# Editing a helical minibinder against PaaJ

The target, phenylacetate-CoA oxygenase subunit PaaJ from Pseudomonadota: MVAVQVEEARSSRAKSRGAGNESEQRASTTLGTNEVVGRLWRVLQGVPDPEIPVLSVVDLGIVREVTPERVTITPTYTGCPATQVIERDIRDALDAAGYREVRIDTTLSPPWSTDWISEEGKAKLKAYGIAPPTPAGTRAVECPQCGSTDTEELSRFGSTPCKAQWRCRSCLEPFDLFKCH

The starting 70-residue minibinder: DQEFIRNTLDFLEAYEREMLRKQEALLREAKARSGKEERAVRNAFRHRNREFRKFAGRVQEEVEKARRRQ

The two are predicted to dock like this:
């Protein structure tokens, strides 16, 4: 990973920089790259998803790659206007932090996968009463309130395109299931 | 920007139409079973429709910005 390698090199160069540096490479591209990338990730962590605002675009795995020049994203649903909202929100956050020259690239290959949701993201979904997506090969949807798997889909059209409306038959609580495909 | 505006508004209208159509069908089924079930389903859909309006509002803000750029 370039970021990991850059961080190790940065640590070493920071030590030597305090020794009266005369080199034309005094702030190496590697050192500046690591710091900028870290700051960009922090900015992006503060950008909420417009469909599920409790999660950031980072929590959802929408952000795929960050370089000092470019942020690459993959939306959870192709052709949905949420993509344009996400792009605008990221643009606004980057500009407010002073990163007006950082490009935002959107890629659809590979397509977004529920496997890309962070563990923090899954915990946030559950805490807010949204069932996280189930692993491939399972059909059990757990009620986020009581944990029962005796649940049923009421409508594939949830409150936003990436959600479906469900109900627990045990505790009778309605909930959203996060889905996307 | 003209294609974005049209496609976005068409998407929102179609999504809302289908969401409401399915809700109406489910409400009729619940009403046929019991008044208790009818009330529970109606409350769940009321909450979900509020959430959709919030999402649609964010998308419509981007449509308004695109119109101003023309």
């Amino acid at each position: 990973m370039v970021a990991v390698q850059v961080e190790e090199a940065r640590s070493s160069r920071a030590k030597s920089r305090g020794a009266g540096n005369e080199s034309e490479q005094r702030a190496s591209t590697t050192l500046g790259t690591n710091e900028v990338v870290g700051r960009l990730w922090r900015v992006l962590q503060g950008v909420p998803d417009p469909e599920i605002p409790v999660l950031s675009v980072v929590d959802l795995g929408i952000v795929r790659e960050v370089t000092p020049e470019r942020v690459t994203i993959t939306p959870t649903y192709t052709g949905c206007p949420a993509t344009q909202v996400i792009e605008r929100d990221i643009r606004d956050a980057l500009d407010a932090a002073g990163y007006r020259e950082v490009r935002i690239d959107t890629t659809l290959s590979p397509p977004w996968s529920t496997d890309w949701i962070s563990e923090e993201g899954k915990a946030k979904l559950k805490a807010y009463g949204i069932a996280p997506p189930t692993p491939a090969g399972t059909r059990a949807v757990e009620c986020p309130q009581c944990g029962s798997t005796d649940t049923e889909e009421l409508s594939r059209f949830g409150s936003t395109p990436c959600k479906a409306q469900w109900r627990c038959r045990s505790c009778l609580e309605p909930f959203d299931l996060f889905k996307c495909h | 920007d003209q294609e974005f505006i049209r496609n976005t508004l068409d998407f929102l209208e179609a999504y809302e139409r289908e969401m409401l159509r399915k809700q109406e069908a489910l409400l009729r089924e619940a009403k046929a079973r019991s008044g208790k079930e009818e009330r529970a389903v109606r409350n769940a859909f009321r909450h979900r429709n509020r959430e959709f309006r919030k999402f649609a509002g964010r998308v419509q803000e981007e449509v308004e910005k695109a119109r101003r750029r023309q």

The binder laid two helices across the site. In the middle was the target loop from Phe157 to Pro161, along with target Pro50 and Pro81. To one side ran a target helix carrying Val85, Arg88 and Asp89, and to the other lay strands carrying Gln165, Arg167 and Asp176.

All structures and binding outcomes here were predicted by computer, not measured. Each variant was compared with its parent, the best design up to that point.

## Phe55Ile

Binder Phe55, on the second helix, lay against target Pro50, Glu51, Ala82, Thr160 and Pro161. With isoleucine in its place, the variant ranked lower and was dropped. It could not be placed reliably on the target, so its contacts were unknown. A shorter, branched side chain probably could not span these separate target segments as the ring had.

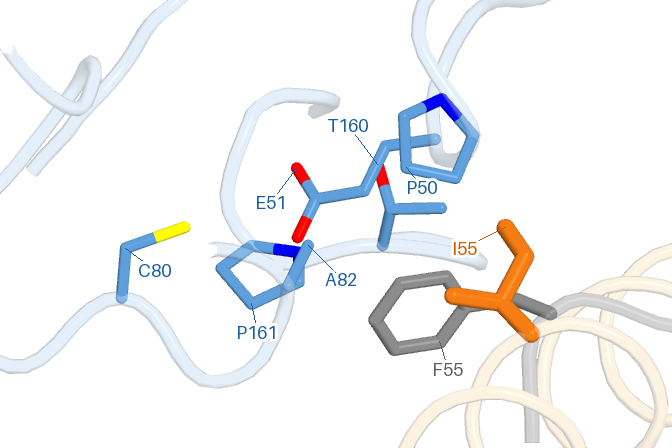
Phe55Ile near target Pro50, Ala82 and Pro161, with the old side chain gray, the new one orange and target residues blue. Throughout, dashed lines are the polar contacts of just the one model drawn; the discussion ignores those that don't recur across predictions.

## Arg48Lys and Phe52Lys

Two residues of the binder's second helix became lysine. Both had touched target Ser159, and Arg48 had also made a hydrogen bond to target Gln165 and a salt bridge to Asp176. The variant was expected to be a weaker binder, and the parent stayed. No dependable pose emerged, and either edit, or both, could have been responsible.

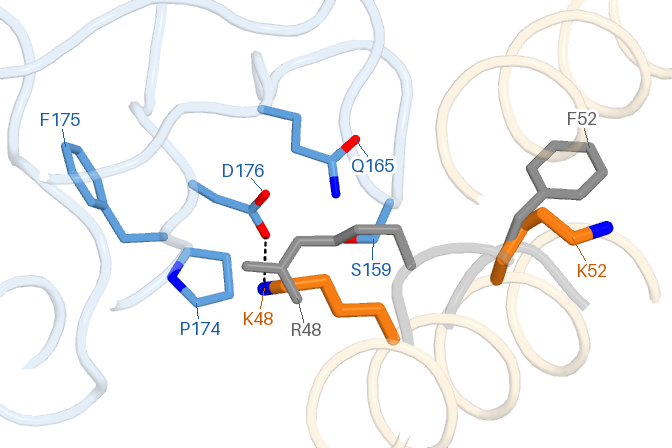
Arg48Lys and Phe52Lys with target Ser159, Gln165 and Asp176.

## Tyr15Val

On the first helix, binder Tyr15 rested against target Phe157, Thr160 and Pro161 and hydrogen-bonded to the backbone of Gly158 and Thr160. Valine ranked lower and was not kept. The binding geometry became uncertain, but valine has neither the ring nor the hydroxyl, so it plausibly gave up both kinds of contact.

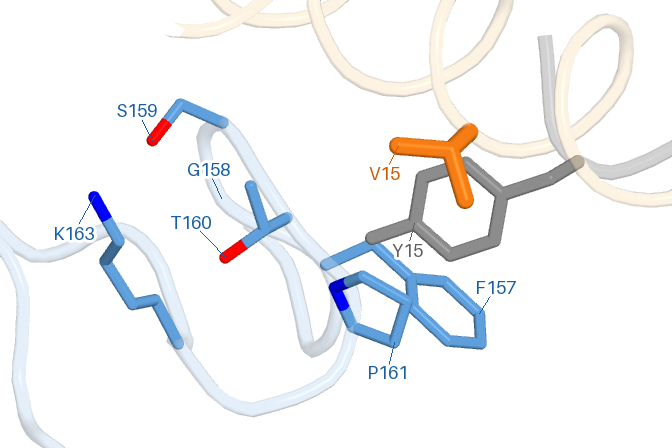
Tyr15Val beside the target loop from Phe157 to Pro161.

## Tyr15Glu

The same tyrosine, seated against the target's central loop, next became glutamate. This variant also ranked below the parent and lacked a trustworthy pose. A carboxylate can accept hydrogen bonds but cannot donate them, and it is costly to bury, which probably made it a poor substitute for the phenol.

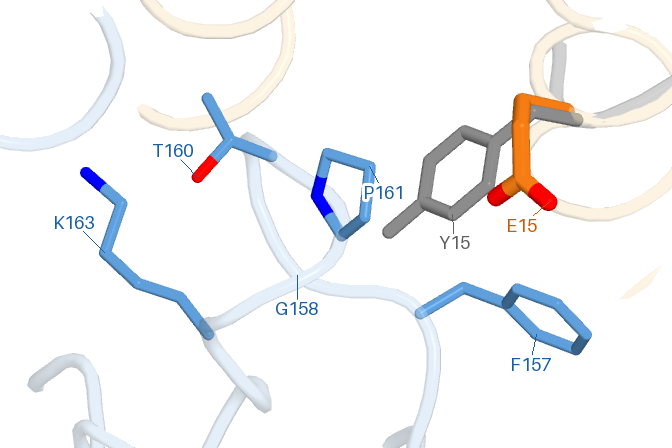
Tyr15Glu laid onto the parent's pose, with target Phe157, Gly158, Thr160 and Pro161.

## Phe55Gln

Glutamine replaced the binder ring that lay between target Pro50, Ala82 and Pro161. A weaker binder was expected, so Phe55 stayed. Again the complex was too uncertain to read, though a flexible polar amide would likely suit those nonpolar side chains less well than a flat aromatic face.

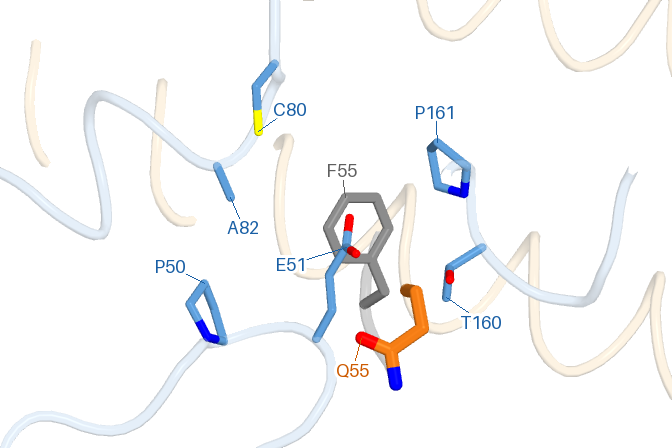
Phe55Gln among target Pro50, Glu51, Ala82 and Pro161.

## Asn43Lys and Phe45Asn

Both edits fell on the binder's second helix, where Asn43 had no consistent partner and Phe45 leaned on target Gln165. The variant ranked far higher and became the parent.

Neither new residue held a steady contact with the target in this structure, so the contacts did not explain the gain. Removing a bulky ring from a polar patch may have helped, as may lysine's greater preference for helices, but the edits were never separated.

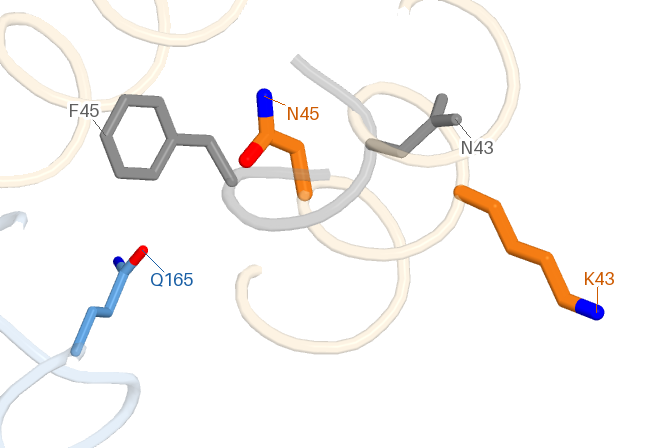
Asn43Lys and Phe45Asn with target Gln165.

## Glu18Phe and Phe55Tyr

Binder Glu18, on the first helix against target Phe157, became phenylalanine, while Phe55, among target Pro50, Ala82 and Pro161, gained a hydroxyl. The pair ranked far lower and was discarded.

Phe18 still met target Phe157, and binder Thr8 now reached target Pro81. Tyr55 kept target Glu51, Thr160 and Pro161 but lost Pro50 and Ala82. The hydroxyl may have displaced the ring from its nonpolar seat, although the edit at 18 could also have been costly.

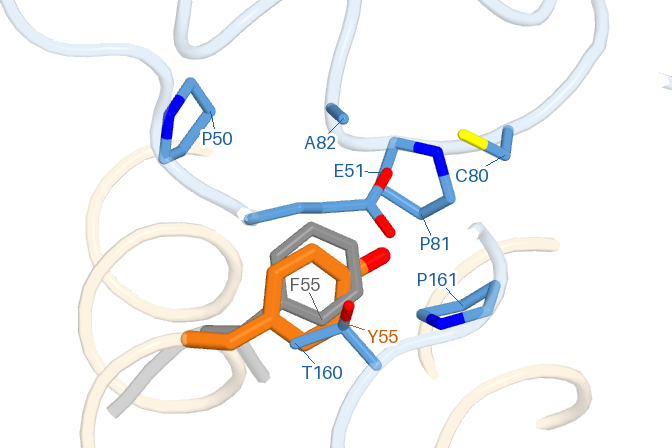
Phe55Tyr with target Pro50, Glu51, Ala82, Thr160 and Pro161.

## Val59Leu

Binder Val59, which touched target Pro81 from the second helix, was lengthened to leucine. This variant was expected to be a far stronger binder and was carried forward.

Leu59 only grazed target Pro50, Pro81 and Val85, but the binder shifted as a whole. Its Phe4 gained target Val85 and Arg88, its Thr8 gained target Pro81, and its Arg33 moved away from the like charge of target Arg167. In exchange, binder Lys22 left target Ser155, and binder Arg48 lost its salt bridge to target Asp176. The benefit probably came more from this reseating than from the leucine's own contacts.

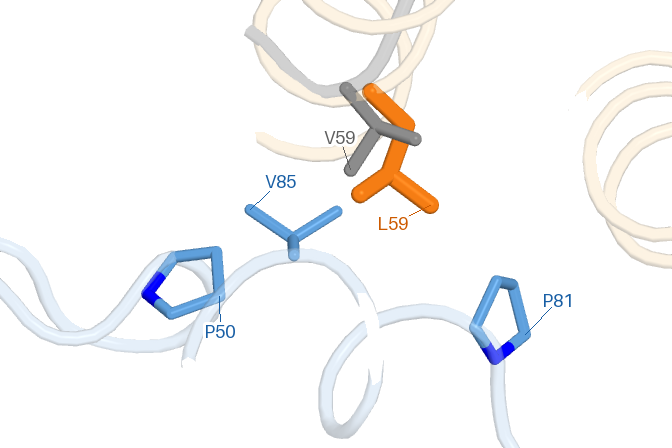
Val59Leu near target Pro50, Pro81 and Val85, with the old binder laid onto the new pose.

## Phe11Val

Binder Phe11, on the first helix, covered target Cys80, Pro81 and Pro161. Cutting it back to valine gave a variant that ranked lower, and the parent was retained. Val11 reached only Pro81, which suggested that a large side chain was needed to bridge the target's helix and its central loop.

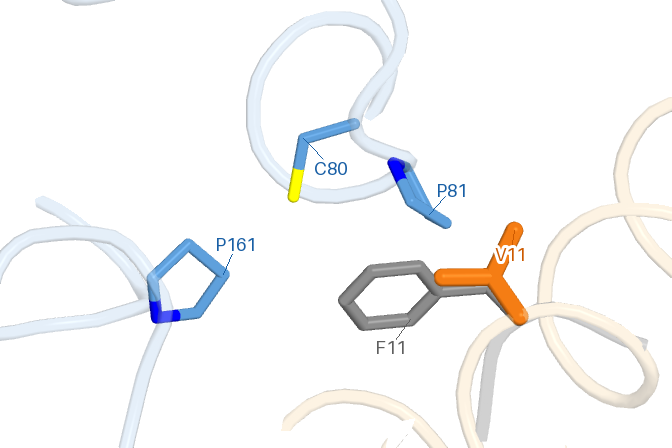
Phe11Val facing target Cys80, Pro81 and Pro161.

## Arg48Glu

This edit reversed a charge on the second helix. In the parent, binder Arg48 lay along target Gly158, Ser159 and Gln165, hydrogen-bonding to Gln165 and the backbone of Phe157. The variant ranked higher and became the new parent.

Glu48 kept the same packing partners and hydrogen-bonded to the backbone of target Ser159. Meanwhile binder Lys22 regained target Ser155 and took over the bonds to Gln165 and the Phe157 backbone. The likely advantage was a division of labour, with glutamate accepting a hydrogen bond and lysine, free of a competing positive charge, moving in as donor.

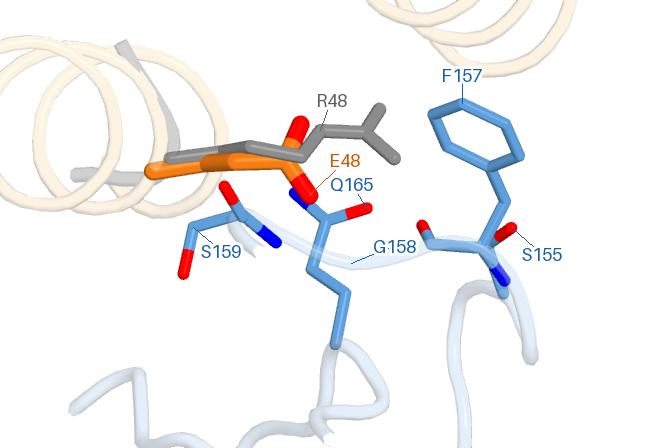
Arg48Glu with target Ser155, Phe157, Gly158, Ser159 and Gln165.

## Glu48Leu and Ala66Gly

Leucine replaced binder Glu48, the partner of the target's Ser159 backbone, and glycine replaced Ala66, which brushed target Arg88 from late in the second helix. The result was expected to be a weaker binder, and neither edit was kept.

Leu48 touched the same residues without the hydrogen bond, and binder Lys22 lost its Ser155 contact and its hydrogen bonds to the target. That was consistent with a useful polar network, but Gly66, which had no steady contact, might also have loosened the helix.

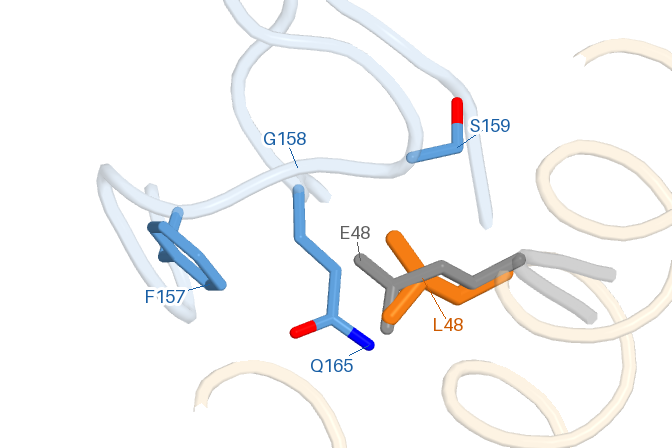
Glu48Leu beside target Phe157, Gly158, Ser159 and Gln165.

## Phe11Trp

The binder ring over target Cys80, Pro81 and Pro161 was enlarged to tryptophan. The variant ranked about level with the parent, so Phe11 remained. Trp11 preserved those contacts and added a hydrogen bond to the backbone of target Gly79. Either ring apparently bridged the gap, and the new bond may only have repaid the cost of shedding water.

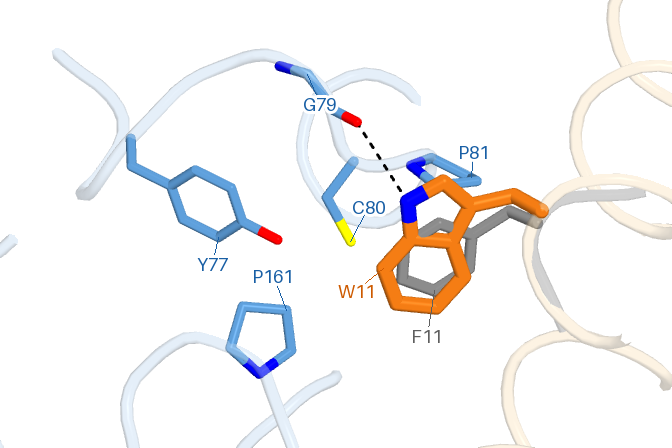
Phe11Trp with target Gly79, Cys80, Pro81 and Pro161.

## Ala40Trp

Binder Ala40, on the second helix next to target Arg167, became tryptophan. Predicted binding was essentially unchanged, and alanine stayed. Trp40 spread over target Arg167, Arg169 and Leu172 and hydrogen-bonded to the Leu172 backbone, while binder Arg33 came close to target Arg167 again. That repulsion may have offset the added contact, or this edge of the site may have offered little.

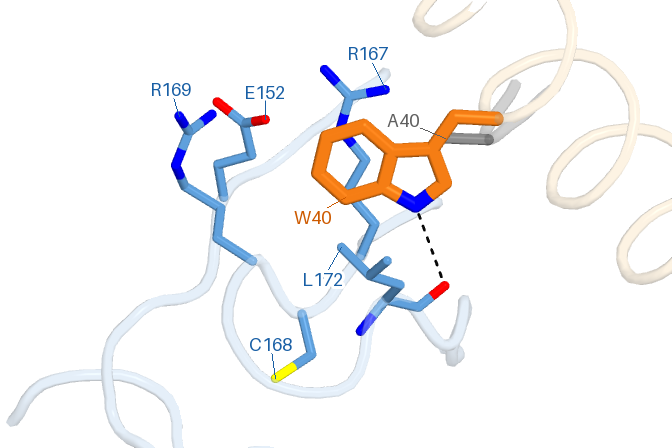
Ala40Trp near target Arg167, Arg169 and Leu172.

## Tyr15Gln

Binder Tyr15 by now contacted target Phe157, Ser159, Thr160 and Pro161, still bonded to the Gly158 and Thr160 backbone. Exchanging it for glutamine ranked lower, leaving the parent in place.

Gln15 hydrogen-bonded to the backbone of target Gly158 and Ser159 but lost the ring's packing. Binder Met19 slid from target Phe157 to Ser159, and binder His47 and Glu48 lost contact with target Phe175 and Gln165, respectively. Hydrogen bonds alone seemed unable to replace the tyrosine.

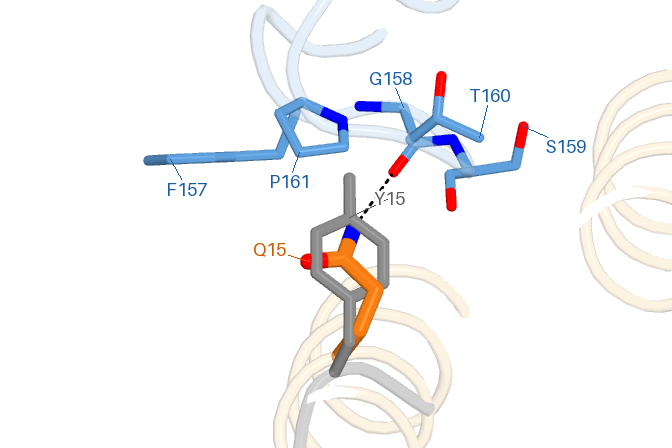
Tyr15Gln against target residues Phe157 to Pro161.

## Ala14Gly

Binder Ala14, on the first helix, had no regular contact with the target. With glycine there, the variant ranked much the same and was not adopted. Gly14 found no steady partner either, so the methyl group presumably mattered little to the interface.

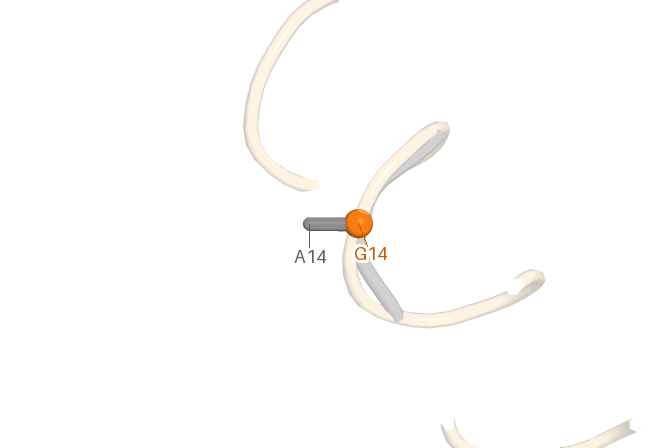
Ala14Gly, with no target residue near enough to be drawn.

## The resulting design and its interface

The best design carried Asn43Lys, Phe45Asn, Arg48Glu and Val59Leu, and was expected to be a far stronger binder than the start.

Its sequence: DQEFIRNTLDFLEAYEREMLRKQEALLREAKARSGKEERAVRKANRHENREFRKFAGRLQEEVEKARRRQ

Its interface was modelled with confidence. Binder Lys43 now formed a salt bridge with target Glu173 and touched Pro174, and binder Asn45 hydrogen-bonded to target Gln165, although none of these contacts had been steady when the two edits were introduced. At the other end, binder Asp1 paired with target Arg88, and binder Lys65 with target Asp89 and Asp92.

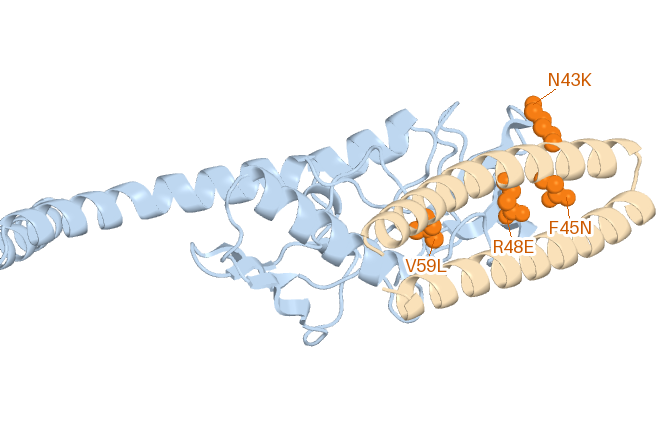
The final complex, with the target pale blue, the binder pale orange and side chains that differ from the start as orange spheres.

The predictions favored three aromatic binder residues around target Pro161: tyrosine at 15 for both packing and backbone hydrogen bonds, phenylalanine at 55 reaching toward target Pro50, and phenylalanine or tryptophan at 11 reaching target Pro81. Leucine was preferred to valine at 59. Near target Ser159 and Gln165 they favored polar partners, namely binder Glu48 alongside Lys22, with Lys43 and Asn45 supported only as a pair.

They argued against smaller, nonaromatic side chains at binder positions 11, 15 and 55. Tyrosine at 55 and lysine or leucine at 48 were suspect, though each was tried only with another edit. Extra bulk at 11 or 40 added contacts without improving predicted binding.